Designing a minibinder against TsaE

An exposed strand flanked by both greasy and charged side chains poses an awkward problem: a binder must satisfy backbone hydrogen bonds and cover hydrophobic surface without stranding charges. That was the site here on TsaE, a tRNA threonylcarbamoyladenosine biosynthesis protein from the Patescibacteria group. All structures and binding outcomes below were computed, and none was measured.

Target sequence: MSDMASVSKISRSKKETEEIARGFLRRVLFSRIRKRAIVVGLSGELSAGKTAFVQAVGKLLRIKRKMPSPTFVIIRRYPLQGEPIENLFHLDAYRLKSGQELLYLGWREIIKNPKNLVLLEWPERVAKVMPKSHHQIEISHIEKGRRGFKIKYV

Starting binder, 89 residues: EESLRSKLQKAAFRVADENGVTVGLRIDDPGDFVIEVIDKQGRVAVAERKDGNIVYYQEQPDGTFKRYDKVEELLKENAELLKEILDEI

Structure prediction before any mutation:
């Protein structure tokens, strides 16, 4: 049943990952009417490509600088220009024990704002504070450096 | 009374908005935090407060980070951003 609600894609390169991100953005930004942020949970094994997908999204949203892996922080806010979305939030919950730490960072205000796009790595670590309806992208290793993307839209 | 966590988050996001820069945060315990500022040129600097002490890091051209004890030792633009945030709390 879960596969009937999802789209599966394979990426063999950075360029193909960018095309997957482009298709994703086209679909989630198509709706003009939102009462809340666009929230995307990125799951998958360590080093499966979650941060690379975030970087692809950032490039497509005209973030002119590199978006390094979060080494020091849990939440990073990137301002955007000339877009229907005003902020890209990149969160990494890998080291979190619960969703309480997100609440301390203003999580509820972030997810209420329809001008925010939120990409959260390791959503399972904070499941209790995730919006009930959020997009999900599972990223997996496939042989020879290929990546599988399983996308569930809300 | 506004908590340190709330003051820090508000200051960081306000400074980021006013300067058009990227900011990152981690808040662990009362008084322990990390602030990351990334300027428009992509230069990364960090302030980490742990156990009452603040240390600073500046990204070097080779992608490594050099540690400093004083904010004034960072690149001027990064230092000003971090100082503005820290002065609010």

In the starting model, the binder's first strand paired through Val23 and Leu25 with target Ile74, Ile75 and Arg77. Its first helix lay against target Arg77, Phe89, Tyr104 and Leu105, while its sheet covered target Phe72 and Val73. Each design was compared with the parent, the best design up to that point. Residues belong to the binder unless assigned to the target.

The first design put arginine in place of Gln9 in the first helix and asparagine in place of Gly42 in the third strand, for a large predicted gain. Gln9 had hydrogen-bonded to the backbone of target Leu105; arginine packed against target Leu105 and Gly106 and formed a salt bridge with target Glu109. Gly42 had only grazed target Arg65, whereas asparagine packed there and hydrogen-bonded to target Lys66. Elsewhere, Arg26 paired with target Glu101. Either edit could have contributed, and both were carried forward.

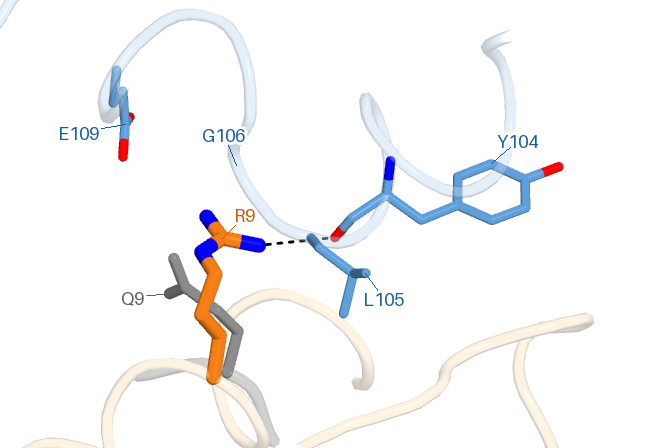
Arginine in place of Gln9 near target Leu105 and Glu109, with the old side chain gray, the new one orange and target residues blue. Only one of the repeated predictions is pictured each time, with dashes for its possible hydrogen bonds; the text follows the consensus of the predictions, so the two can differ.

Glutamate in place of Val23, phenylalanine in place of Gly24 and aspartate in place of Asn42 gave a large predicted loss. No reliable complex emerged. The first two edits lay in the pairing strand, where a ring at position 24 may have lacked room, and aspartate gave up the amide that could donate a hydrogen bond to the target backbone.

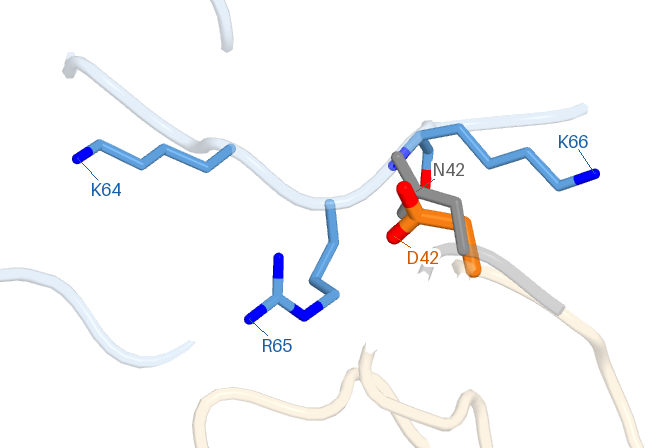
Aspartate in place of Asn42, laid onto the parent's pose beside target Lys64, Arg65 and Lys66.

With valine in place of Leu25 and asparagine in place of both Arg26 and Asp28, affinity was expected to fall sharply. Strand pairing survived, but Asn26 lost the salt bridge to target Glu101, and Ile27 left target Tyr104. Removing Asp28's negative charge from beside that glutamate evidently did not compensate.

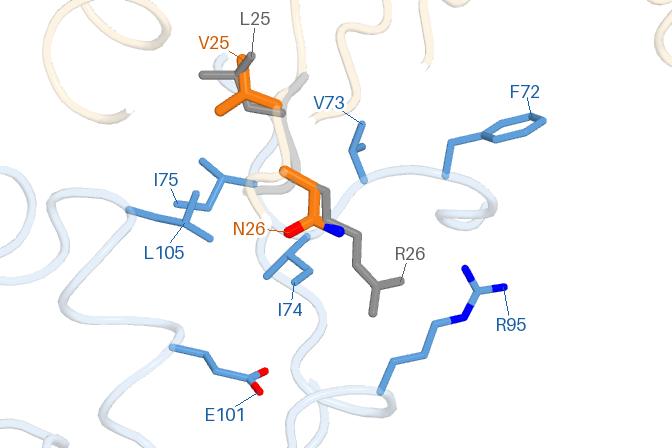
Asparagine in place of Arg26 and valine in place of Leu25, near target Ile74, Ile75 and Glu101.

Next came phenylalanine in place of Arg9, isoleucine in place of Leu25 and glycine in place of Asn42, a large predicted loss. The binder could not be placed with confidence. Both side chains acquired in the first design were gone, along with their polar groups, though the strand edit may also have mattered.

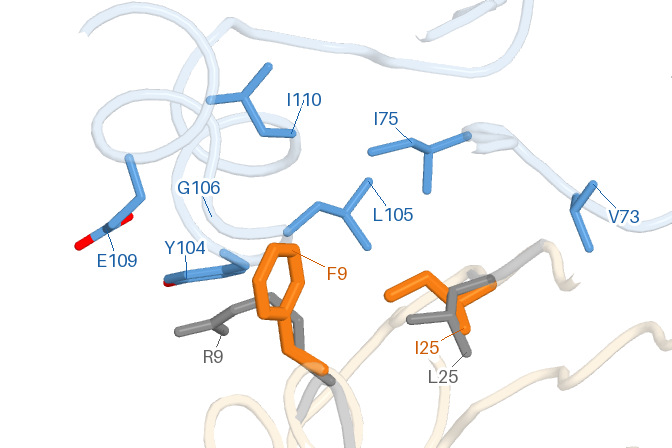
Isoleucine in place of Leu25 and phenylalanine in place of Arg9, with target Ile75, Leu105 and Glu109.

Histidine in place of Arg9, aspartate in place of Gly24 and isoleucine in place of Val44 were expected to reduce affinity greatly. Asp24 formed salt bridges with target Arg65 and Arg76, and Ile44, in the third strand, packed against target Lys66 and Pro68. But the binder shifted: His9 found no stable partner, and Arg5 and Phe13 left target Tyr104 and Arg77, respectively. The new contacts apparently could not repay the loosened helix.

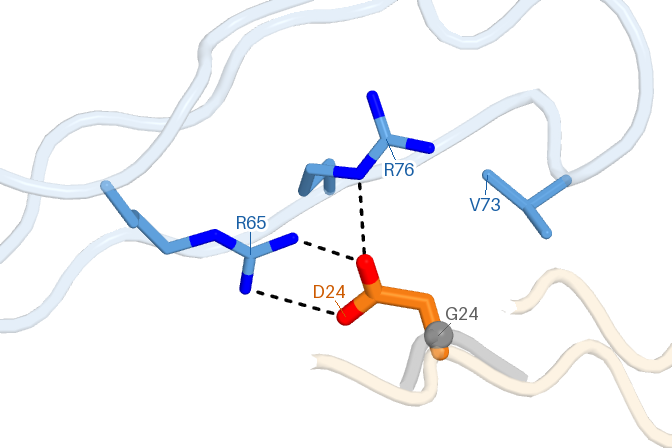
Aspartate in place of Gly24 near target Arg65 and Arg76, with the old binder laid onto the new pose.

A large predicted loss followed from isoleucine in place of Arg5, threonine in place of Val23 and leucine in place of Asn78. Ile5 still packed against target Tyr104, and position 78, in the second helix, stayed off the interface. Thr23, however, lost the backbone hydrogen bond to target Arg77, and Arg26 lost its salt bridge. Weaker strand pairing seemed a plausible cause.

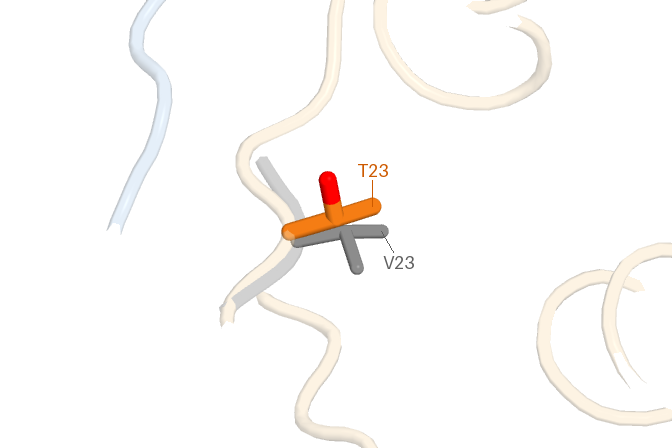
Threonine in place of Val23, with no target residue close enough to draw.

Tyrosine in place of Thr22, threonine in place of Val34 and valine in place of Glu36 were expected to reduce affinity substantially. No dependable pose was found. In the parent, Thr22 had rested against target Arg76 and Tyr78, while in the second strand Val34 covered target Phe72 and Val73 and Glu36 paired with target Arg76. Added bulk and a lost countercharge may together have spoiled the fit around that arginine.

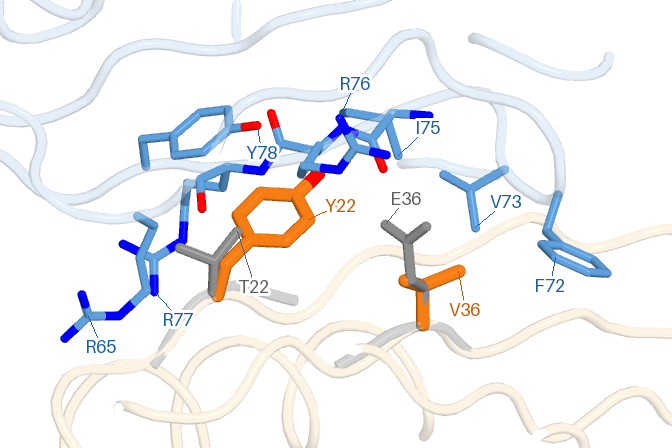
Tyrosine in place of Thr22 and valine in place of Glu36, laid onto the parent's pose near target Val73, Arg76 and Tyr78.

Another design had methionine in place of Arg5, tyrosine in place of Phe13 and glutamate in place of Arg26, and showed a predicted loss. Met5 only brushed target Tyr104. Tyr13 kept its packing against target Arg77 but lost the hydrogen bond there and the contact with target Phe89, perhaps because its hydroxyl suited that patch poorly. Glu26 traded target Glu101 for target Arg95, turning a repulsion into a salt bridge without rescuing the design.

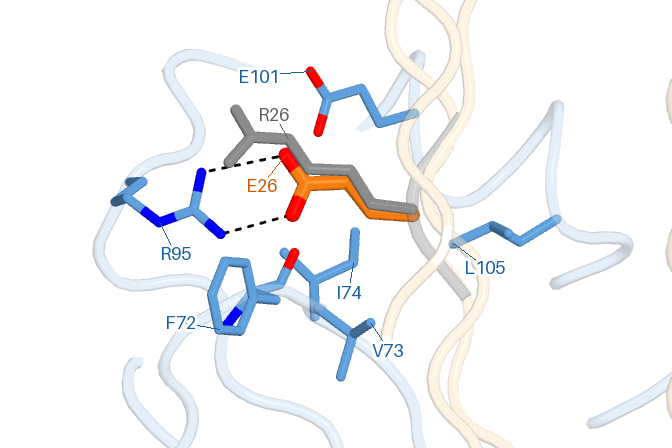
Glutamate in place of Arg26, with target Arg95 and Glu101.

For glutamate in place of Arg9 and leucine in place of Phe13, the predicted loss was large. Neither helix residue held a steady contact, the binder moved, and Asp17 lost its salt bridge to target Arg77. Glutamate would be repelled by target Glu109, and leucine lacks a flat face to lay against an arginine; either could have released the helix.

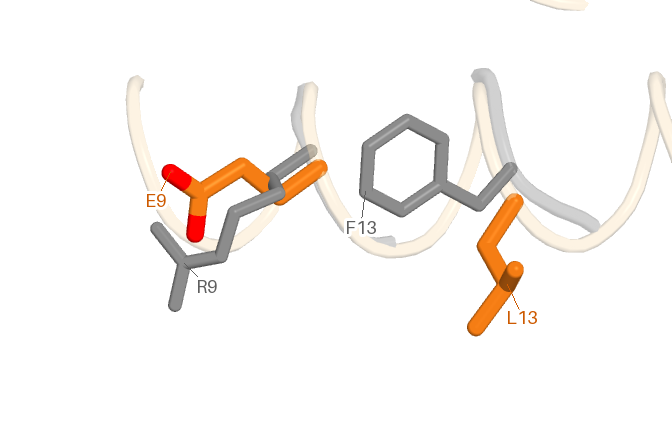
Glutamate in place of Arg9 and leucine in place of Phe13, with the old binder laid onto the new pose and no target residue near enough to draw.

Asparagine in place of Asp17, with methionine in place of both Lys40 and Phe65, was expected to reduce affinity markedly. The modelled pose was unreliable. The edits removed the charge facing target Arg77, altered a loop residue resting on target Arg65, and took away the fifth strand's aromatic partner for target Phe72. Their effects could not be separated.

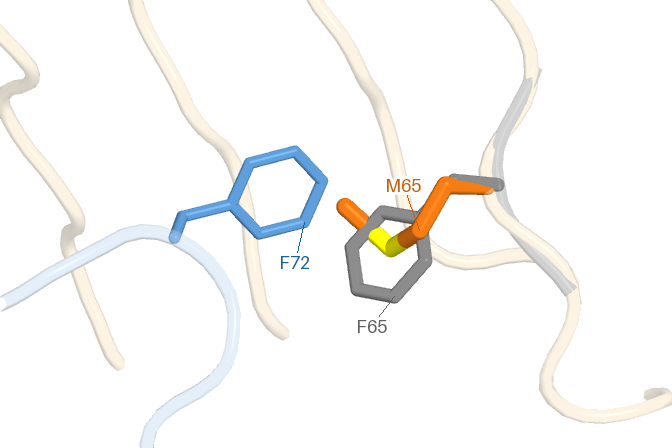
Methionine in place of Phe65, laid onto the parent's pose beside target Phe72.

Phenylalanine in place of Leu25, tyrosine in place of Val34 and glycine in place of Glu59 brought a large predicted loss. Here too the binder found no convincing position. The larger rings may have crowded the paired strands and target Phe72. Glycine removed a salt bridge to target Lys66 and could have destabilized the fourth strand.

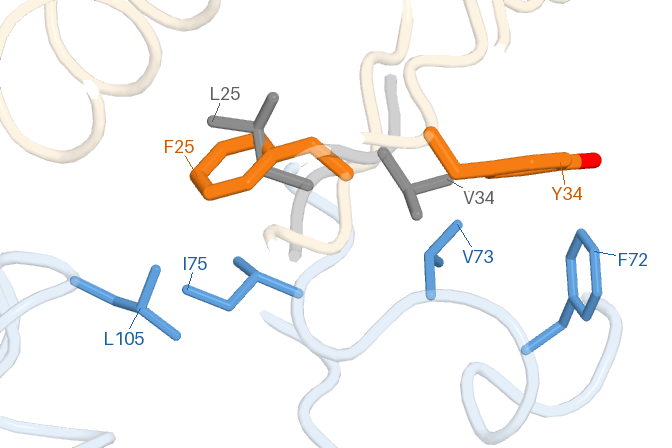
Phenylalanine in place of Leu25 and tyrosine in place of Val34, with target Phe72, Val73, Ile75 and Leu105.

Phenylalanine in place of Arg9, now with aspartate in place of Gly20, was expected to reduce affinity considerably. The ring packed against target Ile75, Leu105 and Ile110, and Asp20, in a loop, made a backbone hydrogen bond to target Arg65. Yet the salt bridges to target Glu109 and Glu101 disappeared, as did Ile27's packing against target Tyr104. Hydrophobic contact at position 9 seemed a poor substitute for arginine.

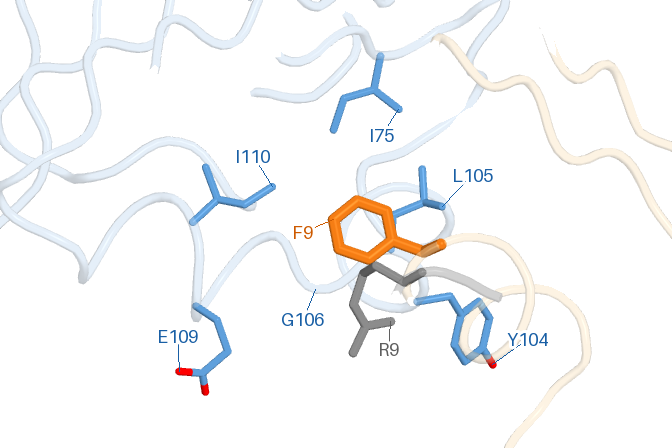
Phenylalanine in place of Arg9, among target Ile75, Leu105, Glu109 and Ile110.

Leucine in place of Glu2, isoleucine in place of Arg5 and valine in place of Asp28 gave a predicted gain. Leu2 joined Ile5 against target Tyr104, which Glu2 had not engaged. Val28 made only glancing contact but removed a negative charge near target Glu101. A less charged surface probably suited this corner, and Ile5's presence suggested that it had not alone caused the earlier loss. This design became the parent.

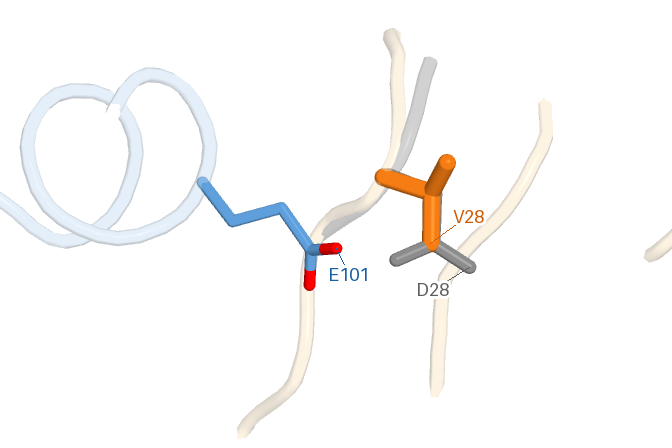
Valine in place of Asp28, beside target Glu101.

With leucine in place of Gly24, glycine in place of Arg26 and tryptophan in place of Lys40, the predicted loss was large. No trustworthy pose remained. Glycine discarded Arg26's packing against target Val73 and Ile74, its salt bridge and its hydrogen bond to the backbone of target Arg95. Leucine may have crowded the strand, and tryptophan the loop beside target Arg65.

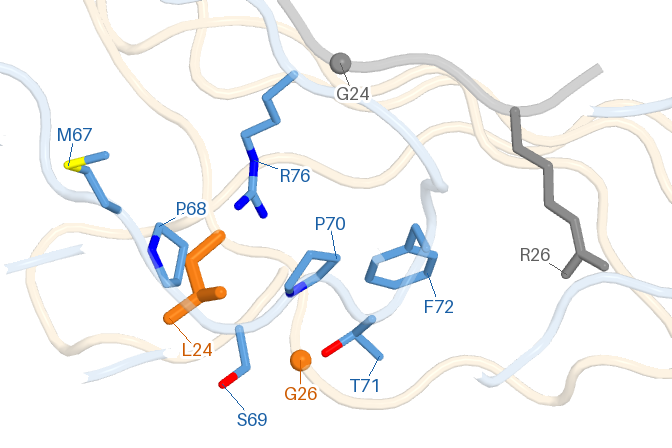
Glycine in place of Arg26 and leucine in place of Gly24, laid onto the parent's pose near target Pro68, Phe72 and Arg76.

Proline in place of Val23 and phenylalanine in place of Ile27 were expected to reduce affinity greatly. Pro23 kept a backbone hydrogen bond to target Arg77, presumably through its carbonyl, so the contacts did not clearly implicate it. Phe27 touched target Leu105 but no longer target Tyr104, and Arg26 lost its salt bridge, suggesting a poorer fit at that end of the strand.

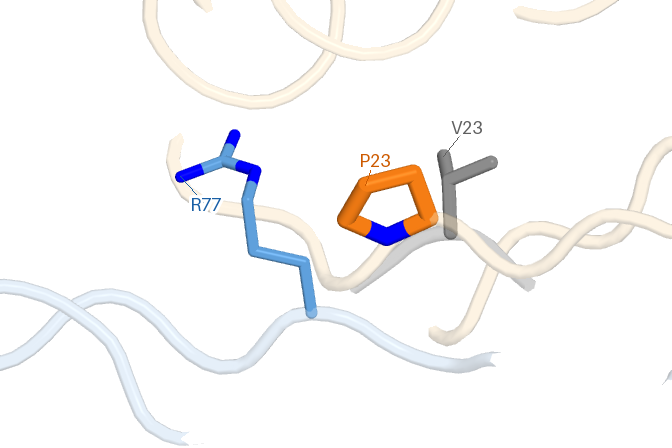
Proline in place of Val23, beside target Arg77.

Tryptophan in place of Phe13, isoleucine in place of Val21 and lysine in place of Val34 were expected to enhance affinity. The broader indole kept the contacts with target Arg77 and Phe89 and also reached target Ile75. Ile21, in a loop, made little contact, and Lys34 retained target Phe72 while losing target Val73. Lys40 and Asn42 gained hydrogen bonds to target Arg65 and Lys64, respectively. Tryptophan offered an appealing explanation, but it was never tested alone. These edits were kept.

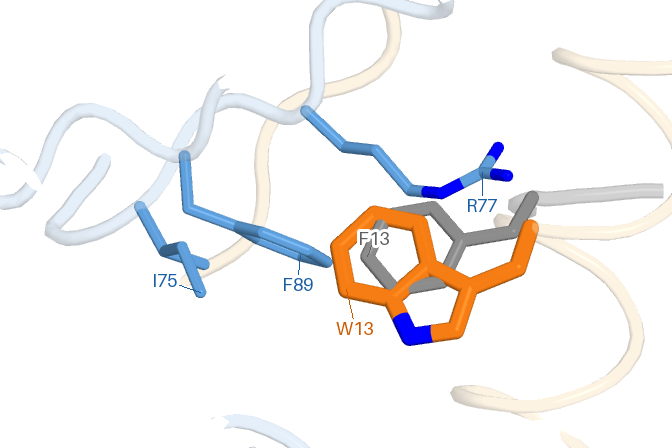
Tryptophan in place of Phe13, with target Ile75, Arg77 and Phe89.

That design was the best overall, with a confidently modelled interface and a large predicted gain over the start.

Final binder: ELSLISKLRKAAWRVADENGITVGLRIVDPGDFKIEVIDKQNRVAVAERKDGNIVYYQEQPDGTFKRYDKVEELLKENAELLKEILDEI

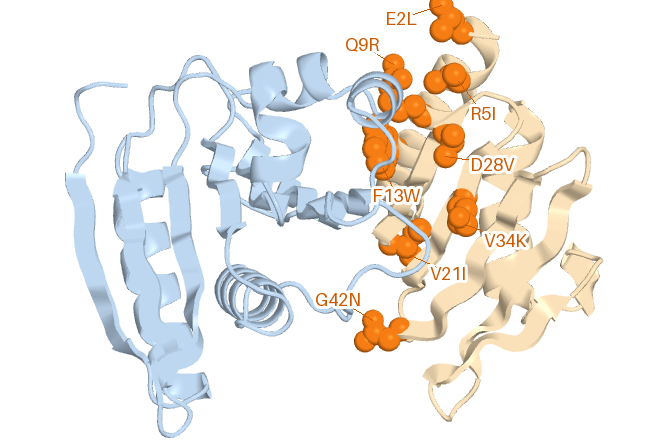
The final complex, with the target pale blue, the binder pale orange and side chains that differ from the start as orange spheres.

The predictions favored an intact pairing strand, with valine at 23, glycine at 24 and leucine at 25, followed by Arg26 reaching target Glu101 and Ile27 against target Tyr104 and Leu105. On the helix they favored aliphatic residues near target Tyr104, tryptophan at 13 and arginine at 9, although in the final model that arginine hydrogen-bonded to the backbone of target Tyr104 and its salt bridge was no longer evident. Asp17, Glu36 and Glu59 supplied countercharges for target Arg77, Arg76 and Lys66, Asn42 offered an amide to the target backbone, and Phe65 helped cover target Phe72. The predictions argued against bulk in the pairing strand, replacing either Arg9 or Arg26, and new contacts that displaced the helix. Because edits always came in groups, these preferences remained inferences.